# A nanobody against a PepSY-like domain

The site on this putative beta-lactamase-inhibitor-like PepSY-like domain-containing protein from Rikenellaceae posed a problem of mixed chemistry. Small, uncharged side chains lay among arginines and carboxylates, so a binder had to cover a greasy patch while finding partners for the charges around it.

Target sequence: MVFATEGVKRNAMKKLFIFSLLLLSLSALANDGRPIGQEQLPATARQFIEKYYPNTVVTLARVEGMSIMHREYEVVLSDATRIEFRGNGEWQQVDSREPLPQGIVPREIASYVAERFPRERIVGIERDRYHYEVALESGAELQFDSRFRLTDIDD

Starting nanobody (VHH): QVQLQESGGGLVQAGGSLRLSCAASGTTFGIVLMGWYRQAPGKEREFVATISSDGIKGYADSVKGRFTISRDNAKNTVYLQMNSLKPEDTAVYYCAVLPDTRSLGRGFRDYWGQGTQVTVSS

A model of the two together, with the target as the first chain:
């Protein structure tokens, strides 16, 4: 009786634990991050969207990261533009089906691309503390340092 | 991986209607965004309409009030009801989908259909 009772408790907790692990596994495979409303985006992120994508609507917003220091936001706009924001709301990555609006890409980088790849336009940009990387319509990727000097071409 | 089956194009008189369909298969991830683009001869591809998995819609100004986008999430199918068609709507219409994956790197990992011709005669 005692062993049967304890075995039932352990089986119930195993089933609950297994269901929880399955849900986490499915989330990791199907969806990364938690859905949020666009009003839960940082003010800086909302202002960026209003400035550069005023004719779109936010179709999806997600938050990822356990702490404020590692928090990231992913936004999908109605024109299929995808934006990743840092926890403070500054953009980290912008990818679009269309050429990026003027003002997102540093002028020096935009000028370099216009000169060297005159038939292409920039459809993606990513930045971190030390580097910029841009994606061209052809799929070519160009890397620049923080002083906007070309450091790599991956085509 | 993702495969798109477009249908519903054809020839129609000005003022008429067509309904386009596009079914997506071959993905284990949900599809966050489905939509339509079009390209007329000698022109760049342009956005027409989009709809999210939650039903949030977007339209190009040139089609607002005439076109209606909808989707059936269970079938992974997007529809474009095109009413009051004009000769200027003549184009190849492309279905486009954005799968739900965090692993998308730089550059889009969009999937595009082969296109369906819509011809509006005056």
């Amino acid at each position: 009786m005692v062993f049967a009772t304890e075995g039932v408790k352990r089986n119930a907790m195993k089933k609950l634990f297994i269901f929880s692990l399955l849900l986490l596994s499915l989330s990791a495979l199907a969806n990364d991050g938690r859905p949020i409303g666009q009003e839960q985006l940082p003010a800086t992120a909302r202002q960026f969207i209003e400035k550069y994508y005023p004719n779109t609507v936010v179709t999806l917003a997600r938050v990822e990261g356990m702490s404020i220091m590692h928090r990231e936001y992913e936004v999908v706009l109605s024109d299929a533009t995808r934006i990743e924001f840092r926890g403070n709301g500054e953009w980290q990555q912008v990818d679009s089906r269309e050429p990026l609006p003027q003002g997102i890409v540093p002028r020096e980088i935009a000028s370099y691309v216009a000169e060297r790849f005159p038939r292409e336009r920039i459809v993606g940009i990513e930045r971190d503390r030390y580097h910029y990387e841009v994606a061209l319509e052809s799929g070519a990727e160009l890397q620049f340092d923080s002083r906007f000097r070309l450091t790599d071409i991956d085509d | 991986q993702v495969q798109l089956q477009e249908s519903g194009g054809g020839l129609v008189q000005a003022g008429g209607s067509l309904r386009l369909s596009c079914a997506a298969s071959g993905t284990t991830f949900g599809i966050v965004l489905m939509g339509w683009y079009r390209q007329a001869p000698g022109k760049e591809r342009e956005f027409v309409a989009t709809i999210s998995s939650d039903g949030i819609k977007g339209y190009a100004d040139s089609v607002k009030g005439r076109f209606t986008i909808s989707r059936d999430n269970a079938k992974n199918t997007v529809y474009l009801q095109m009413n009051s068609l004009k000769p200027e709507d003549t184009a190849v219409y492309y279905c486009a989908v954005l799968p739900d994956t965090r692993s998308l790197g730089r550059g889009f990992r969009d999937y595009w259909g082969q296109g369906t011709q819509v011809t509006v005669s005056s």

Residues are numbered sequentially along each chain, without an antibody numbering scheme. All structures and binding effects here were computed, and only experiments could confirm them. Each variant was built from and compared with the current lead, initially the starting nanobody.

## CDR3 and the charged rim

The binder was first changed by R102S/D110E, and a large impairment of binding was predicted. In CDR3, R102 had formed salt bridges with target D32 and E64, and D110 with target R97. Serine removed a charge and glutamate lengthened a side chain. Either could have upset the pairing, but the variant had no reliable pose to inspect.

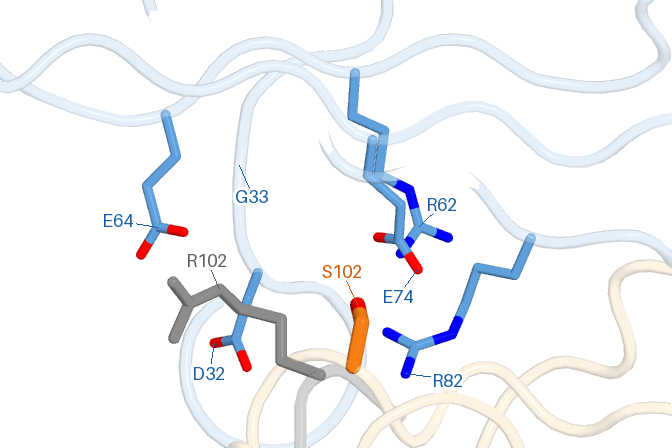
R102S near target D32, R62 and E64, with the old side chain gray, the new one orange and target residues blue. Each close-up shows one of several predicted models, with close polar atoms joined by dashes; the description keeps to bonds found in a majority of the models.

D100E made predicted binding weaker. Binder D100 had paired with target R62, and with glutamate the complex became uncertain. Since the charge was unchanged, the extra methylene probably spoiled the fit.

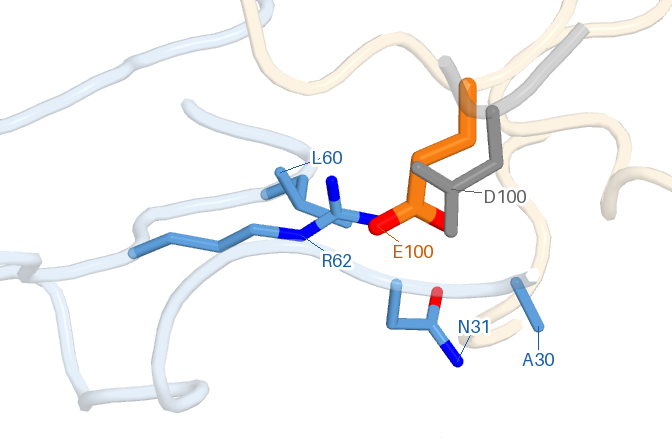
D100E beside target L60 and R62.

## The CDR loops over the strands

The L33A/F108V variant was predicted to be far inferior. L33 in CDR1 had rested on target T59 and A80, and F108 in CDR3 on target A80, D95 and R97. Both swaps removed nonpolar bulk, plausibly leaving gaps, and no dependable binding geometry emerged.

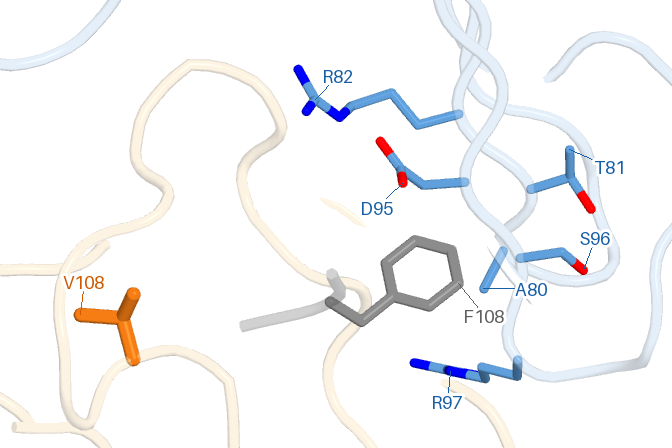
F108V near target A80, D95 and R97.

With P99L came a large predicted enhancement, and this variant became the current lead. Neither residue at this CDR3 position held a steady contact, but the pose shifted. Binder L33 gained target V76, binder L98 settled against target R82, and the backbone of binder V97 hydrogen-bonded to target R97. Removing proline's backbone constraint may have let the loop seat better.

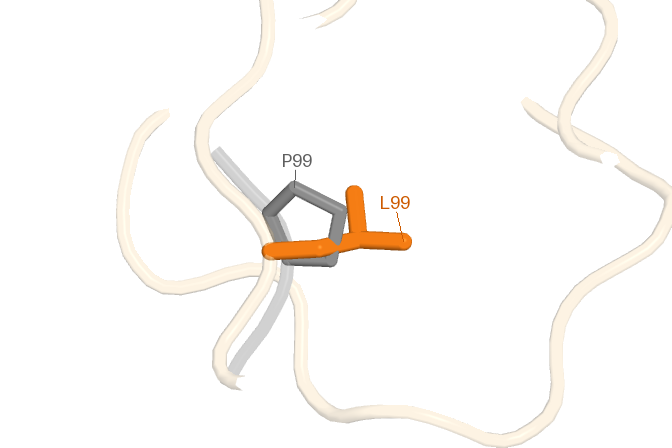
P99L, with no target residue close enough to draw.

D110W made computed binding much weaker. In the current lead, binder D110 formed salt bridges with both target R82 and R97. Tryptophan put a bulky neutral ring where a compact anion had served these arginines, which likely explained why no convincing pose remained.

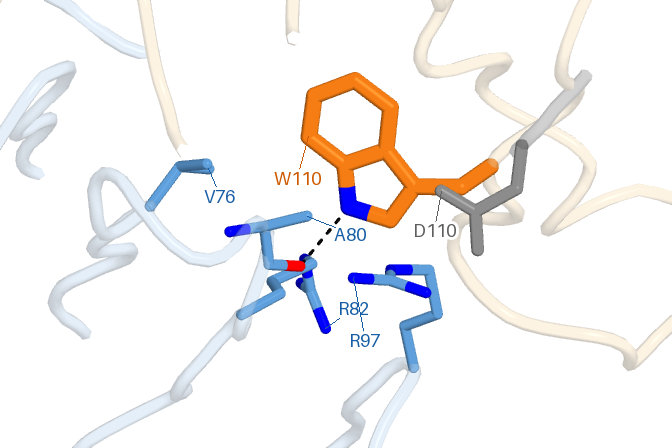
D110W beside target R82 and R97.

Set against the current lead, L33N/L98Y was modelled as far inferior, with no trustworthy pose. Binder L33 had covered target T59, V76 and A80, while binder L98 lay against target R82. A polar amide on the greasy patch or a larger ring beside the arginine could each have been responsible.

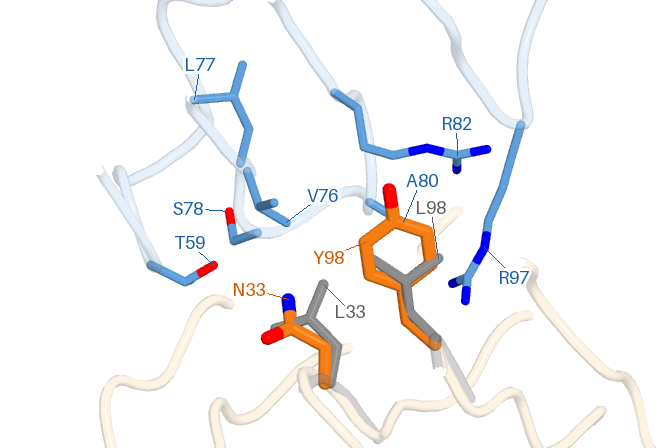
L33N/L98Y near target T59, V76, A80 and R82.

After L33F/R106K, the prediction was severe impairment and an unresolved complex. Binder R106 had no steady partner in the current lead, and lysine kept its charge. Suspicion therefore fell on phenylalanine, perhaps the wrong shape for leucine's place over target T59, V76 and A80, although it was not tested alone.

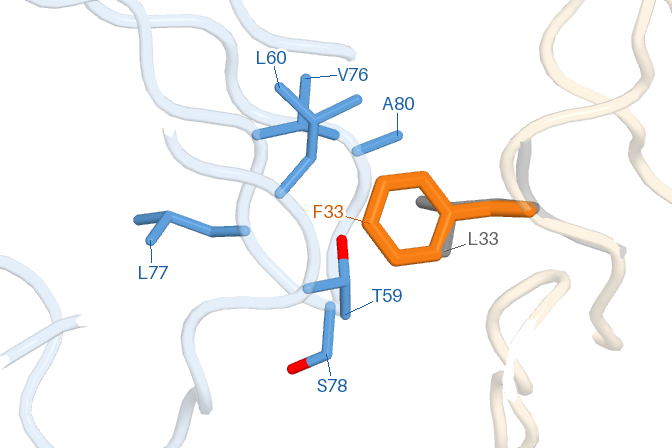
L33F beside target T59, V76 and A80.

## CDR2 and the flanks of CDR3

S52L/G105Y was expected to make binding much weaker. S52 in CDR2 had sat against target T59, whereas G105 in CDR3 had no lasting contact. Leucine might have crowded T59, or tyrosine might have prevented a bend that glycine allowed. The pose was too uncertain to tell.

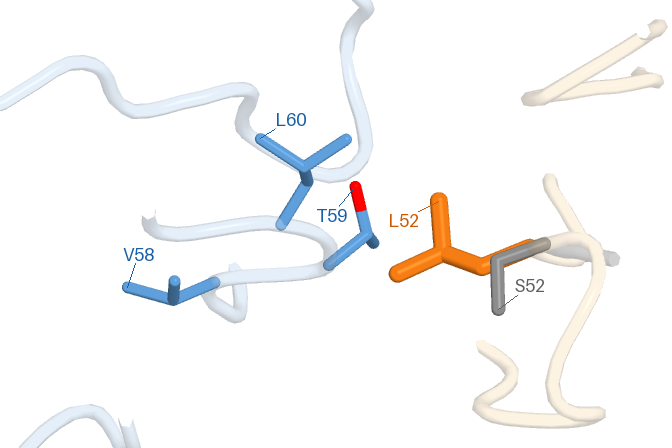
S52L beside target V58, T59 and L60.

The L98N/F108E variant proved inferior in the calculation. Binder N98 touched target A80 and hydrogen-bonded to target R82, where leucine had packed, but binder E108 lost phenylalanine's hold on target V76 and R82. As the pose moved, binder D110 lost its salt bridge to R82, and binder R102 traded target E74 for E84. New polar contacts apparently did not repay these losses.

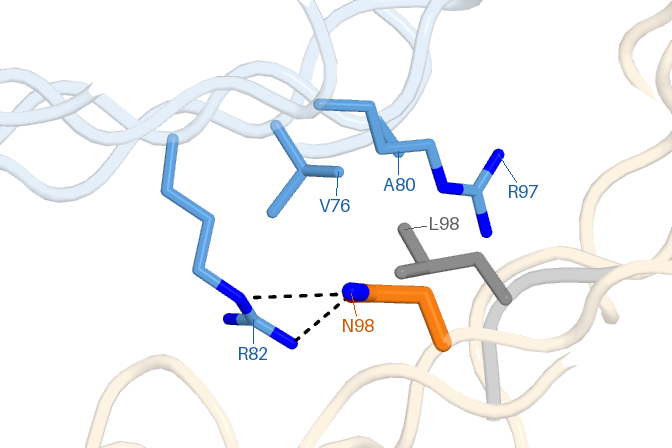
L98N near target A80 and R82.

The binder was next changed by K57I/F108Y. Enhanced binding was predicted, making this the current lead. Binder position 57 only grazed target V57, before and after. Binder Y108 kept the packing on target V76 and R82, added a backbone hydrogen bond to R82, and both touched and hydrogen-bonded to target E74. A hydroxyl suited that carboxylate, though K57I may also have contributed.

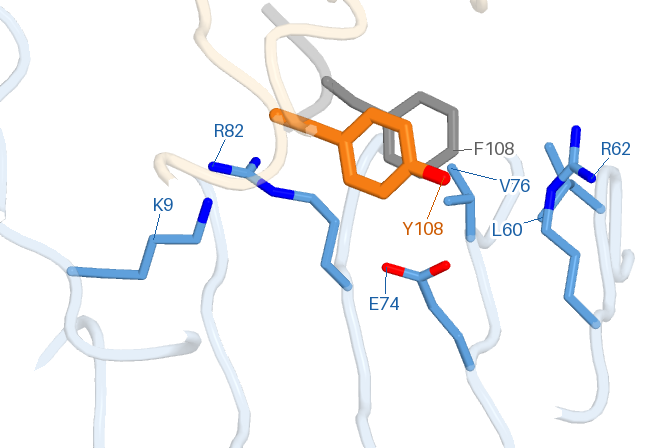
F108Y beside target E74, V76 and R82.

L98W/G105I made modelled binding far weaker and left no credible pose. Tryptophan may have been too large for binder L98's place against target R82. Binder G105 had no stable contact to lose, but a branched residue could have strained the loop.

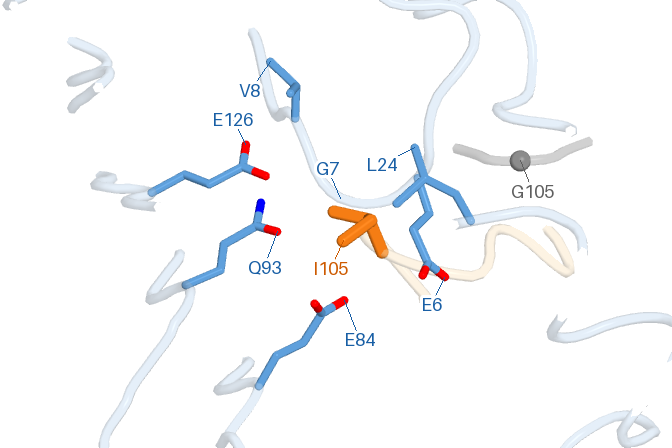
G105I near target E84, Q93 and E126.

The L104M variant was predicted to be indistinguishable from the current lead and was not kept. Neither side chain engaged the target steadily, so this conservative CDR3 swap had little to disturb.

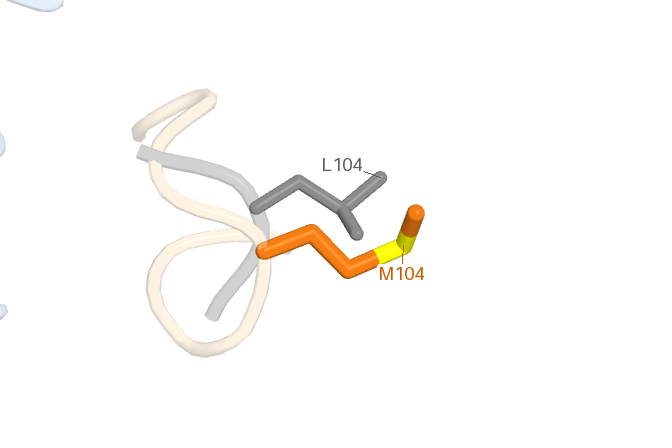
L104M, with no target residue within drawing range.

I56Y brought a large predicted impairment. I56 in CDR2 had leaned on target T59, and with tyrosine the binder could not be placed reliably. This lone swap suggested that the spot suited a compact aliphatic side chain better than a long aromatic one.

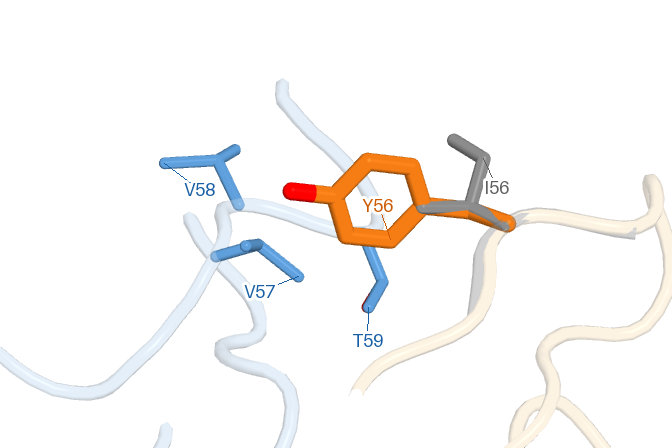
I56Y beside target V57, V58 and T59.

## CDR3 along the polar edge

R102H/L104R made predicted binding stronger and became the current lead. Binder R102 had formed salt bridges with target E64 and E74 and a hydrogen bond to the backbone of target D32, but it also pressed against positively charged target R62. In the shifted pose, H102 simply hydrogen-bonded to E74, and binder Y108 lost its backbone bond to target R82. Relief of repulsion by the mostly neutral histidine may have outweighed the losses. Binder R104, like the leucine before it, found no steady partner, yet its contribution could not be excluded.

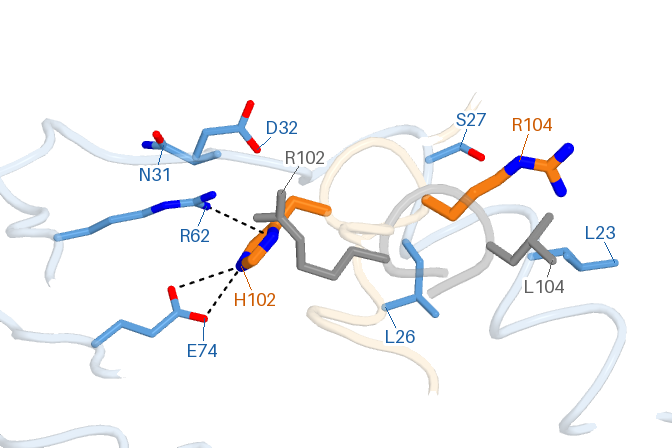
R102H/L104R near target D32, R62 and E74.

The R106Y/Y108N variant was computed to be far inferior. Binder position 106 only brushed the target with either residue, while N108 gave up tyrosine's contacts with target E74, V76 and R82. The pose shifted, binder H102 lost E74, and binder R109 paired with E74 at the price of lying close to the like-charged R82. Lost packing at binder position 108 seemed the likelier cause.

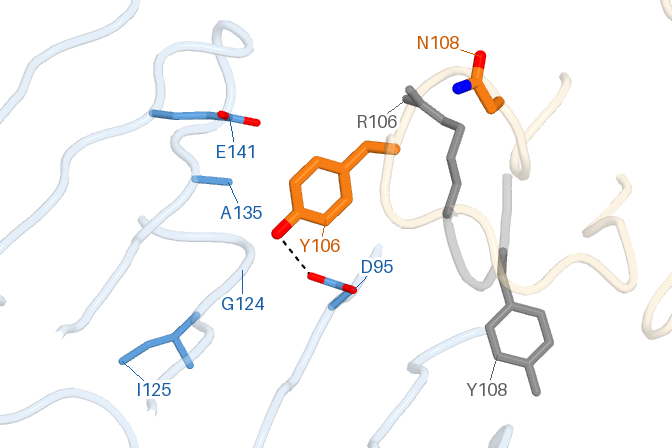
R106Y/Y108N near target D95, A135 and E141.

S103D had no net effect on predicted binding and was not carried forward. Binder S103 had only skimmed target A30, and aspartate made no lasting contact, so the new charge apparently mattered little.

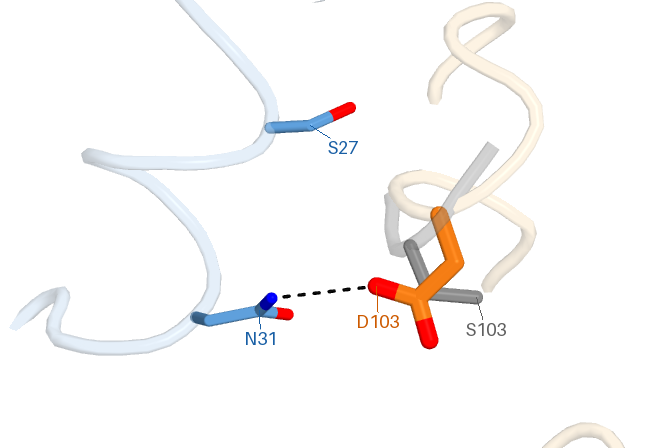
S103D near target S27 and N31.

Y108M left modelled binding essentially no different, and tyrosine was retained. Methionine lost the contacts with target E74 but still covered target V76 and R82. With a shift in pose, binder L98 took over from binder L33 in touching V76. Nonpolar coverage thus appeared more important here than aromaticity or the hydroxyl, a caution against crediting the earlier gain to that hydrogen bond alone.

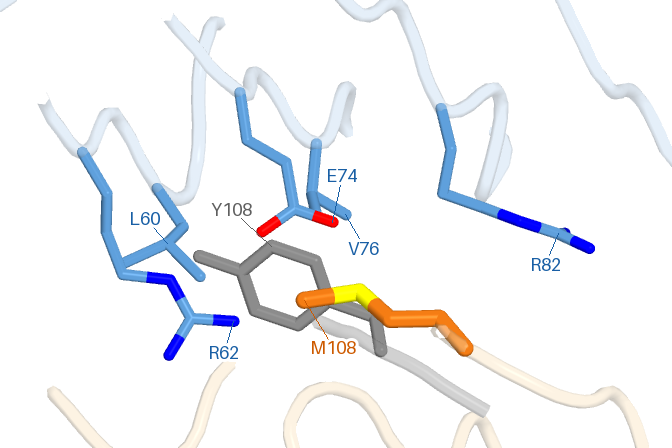
Y108M beside target E74, V76 and R82.

## What this target wants

The best design carried K57I/P99L/R102H/L104R/F108Y and was predicted to bind far better than the start, with a confidently modelled interface.

Final nanobody: QVQLQESGGGLVQAGGSLRLSCAASGTTFGIVLMGWYRQAPGKEREFVATISSDGIIGYADSVKGRFTISRDNAKNTVYLQMNSLKPEDTAVYYCAVLLDTHSRGRGYRDYWGQGTQVTVSS

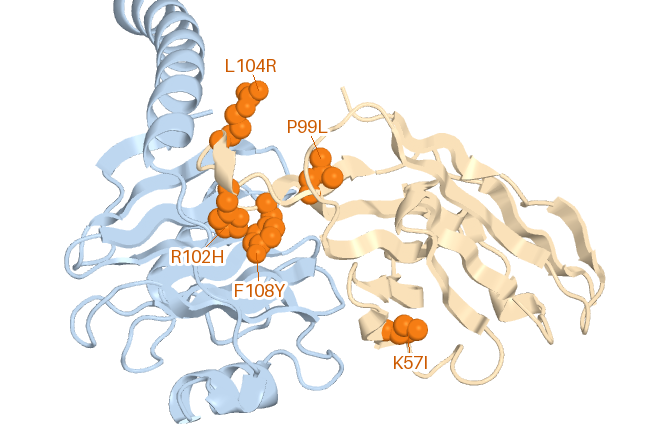
The final complex, with the target pale blue, the binder pale orange and side chains that differ from the start as orange spheres.

The predictions favored well-fitted nonpolar side chains over target T59, V76, A80 and R82: leucine at binder positions 33 and 98, isoleucine at 56, and tyrosine or methionine at 108. The case for those leucines, and for small residues at binder 52 and 105, rested only on paired swaps. Leucine was strongly preferred to proline at binder 99, apparently for its effect on the loop.

Around that patch, the models favored aspartate at binder 100 for target R62, aspartate at binder 110 for target R82 and R97, and, more tentatively, histidine at binder 102 for target E74. The binder's framework supplied contacts that were never varied, including Y37 and W112 on target R97, F47 on target D79, and E44 with target R121.

Binder positions 103 and 104 looked tolerant. The predictions argued against bulky rings at binder 56 or 110, a longer acid at 100 and, with less certainty, small or strongly polar residues at 108 or a positive charge pressed against target R62.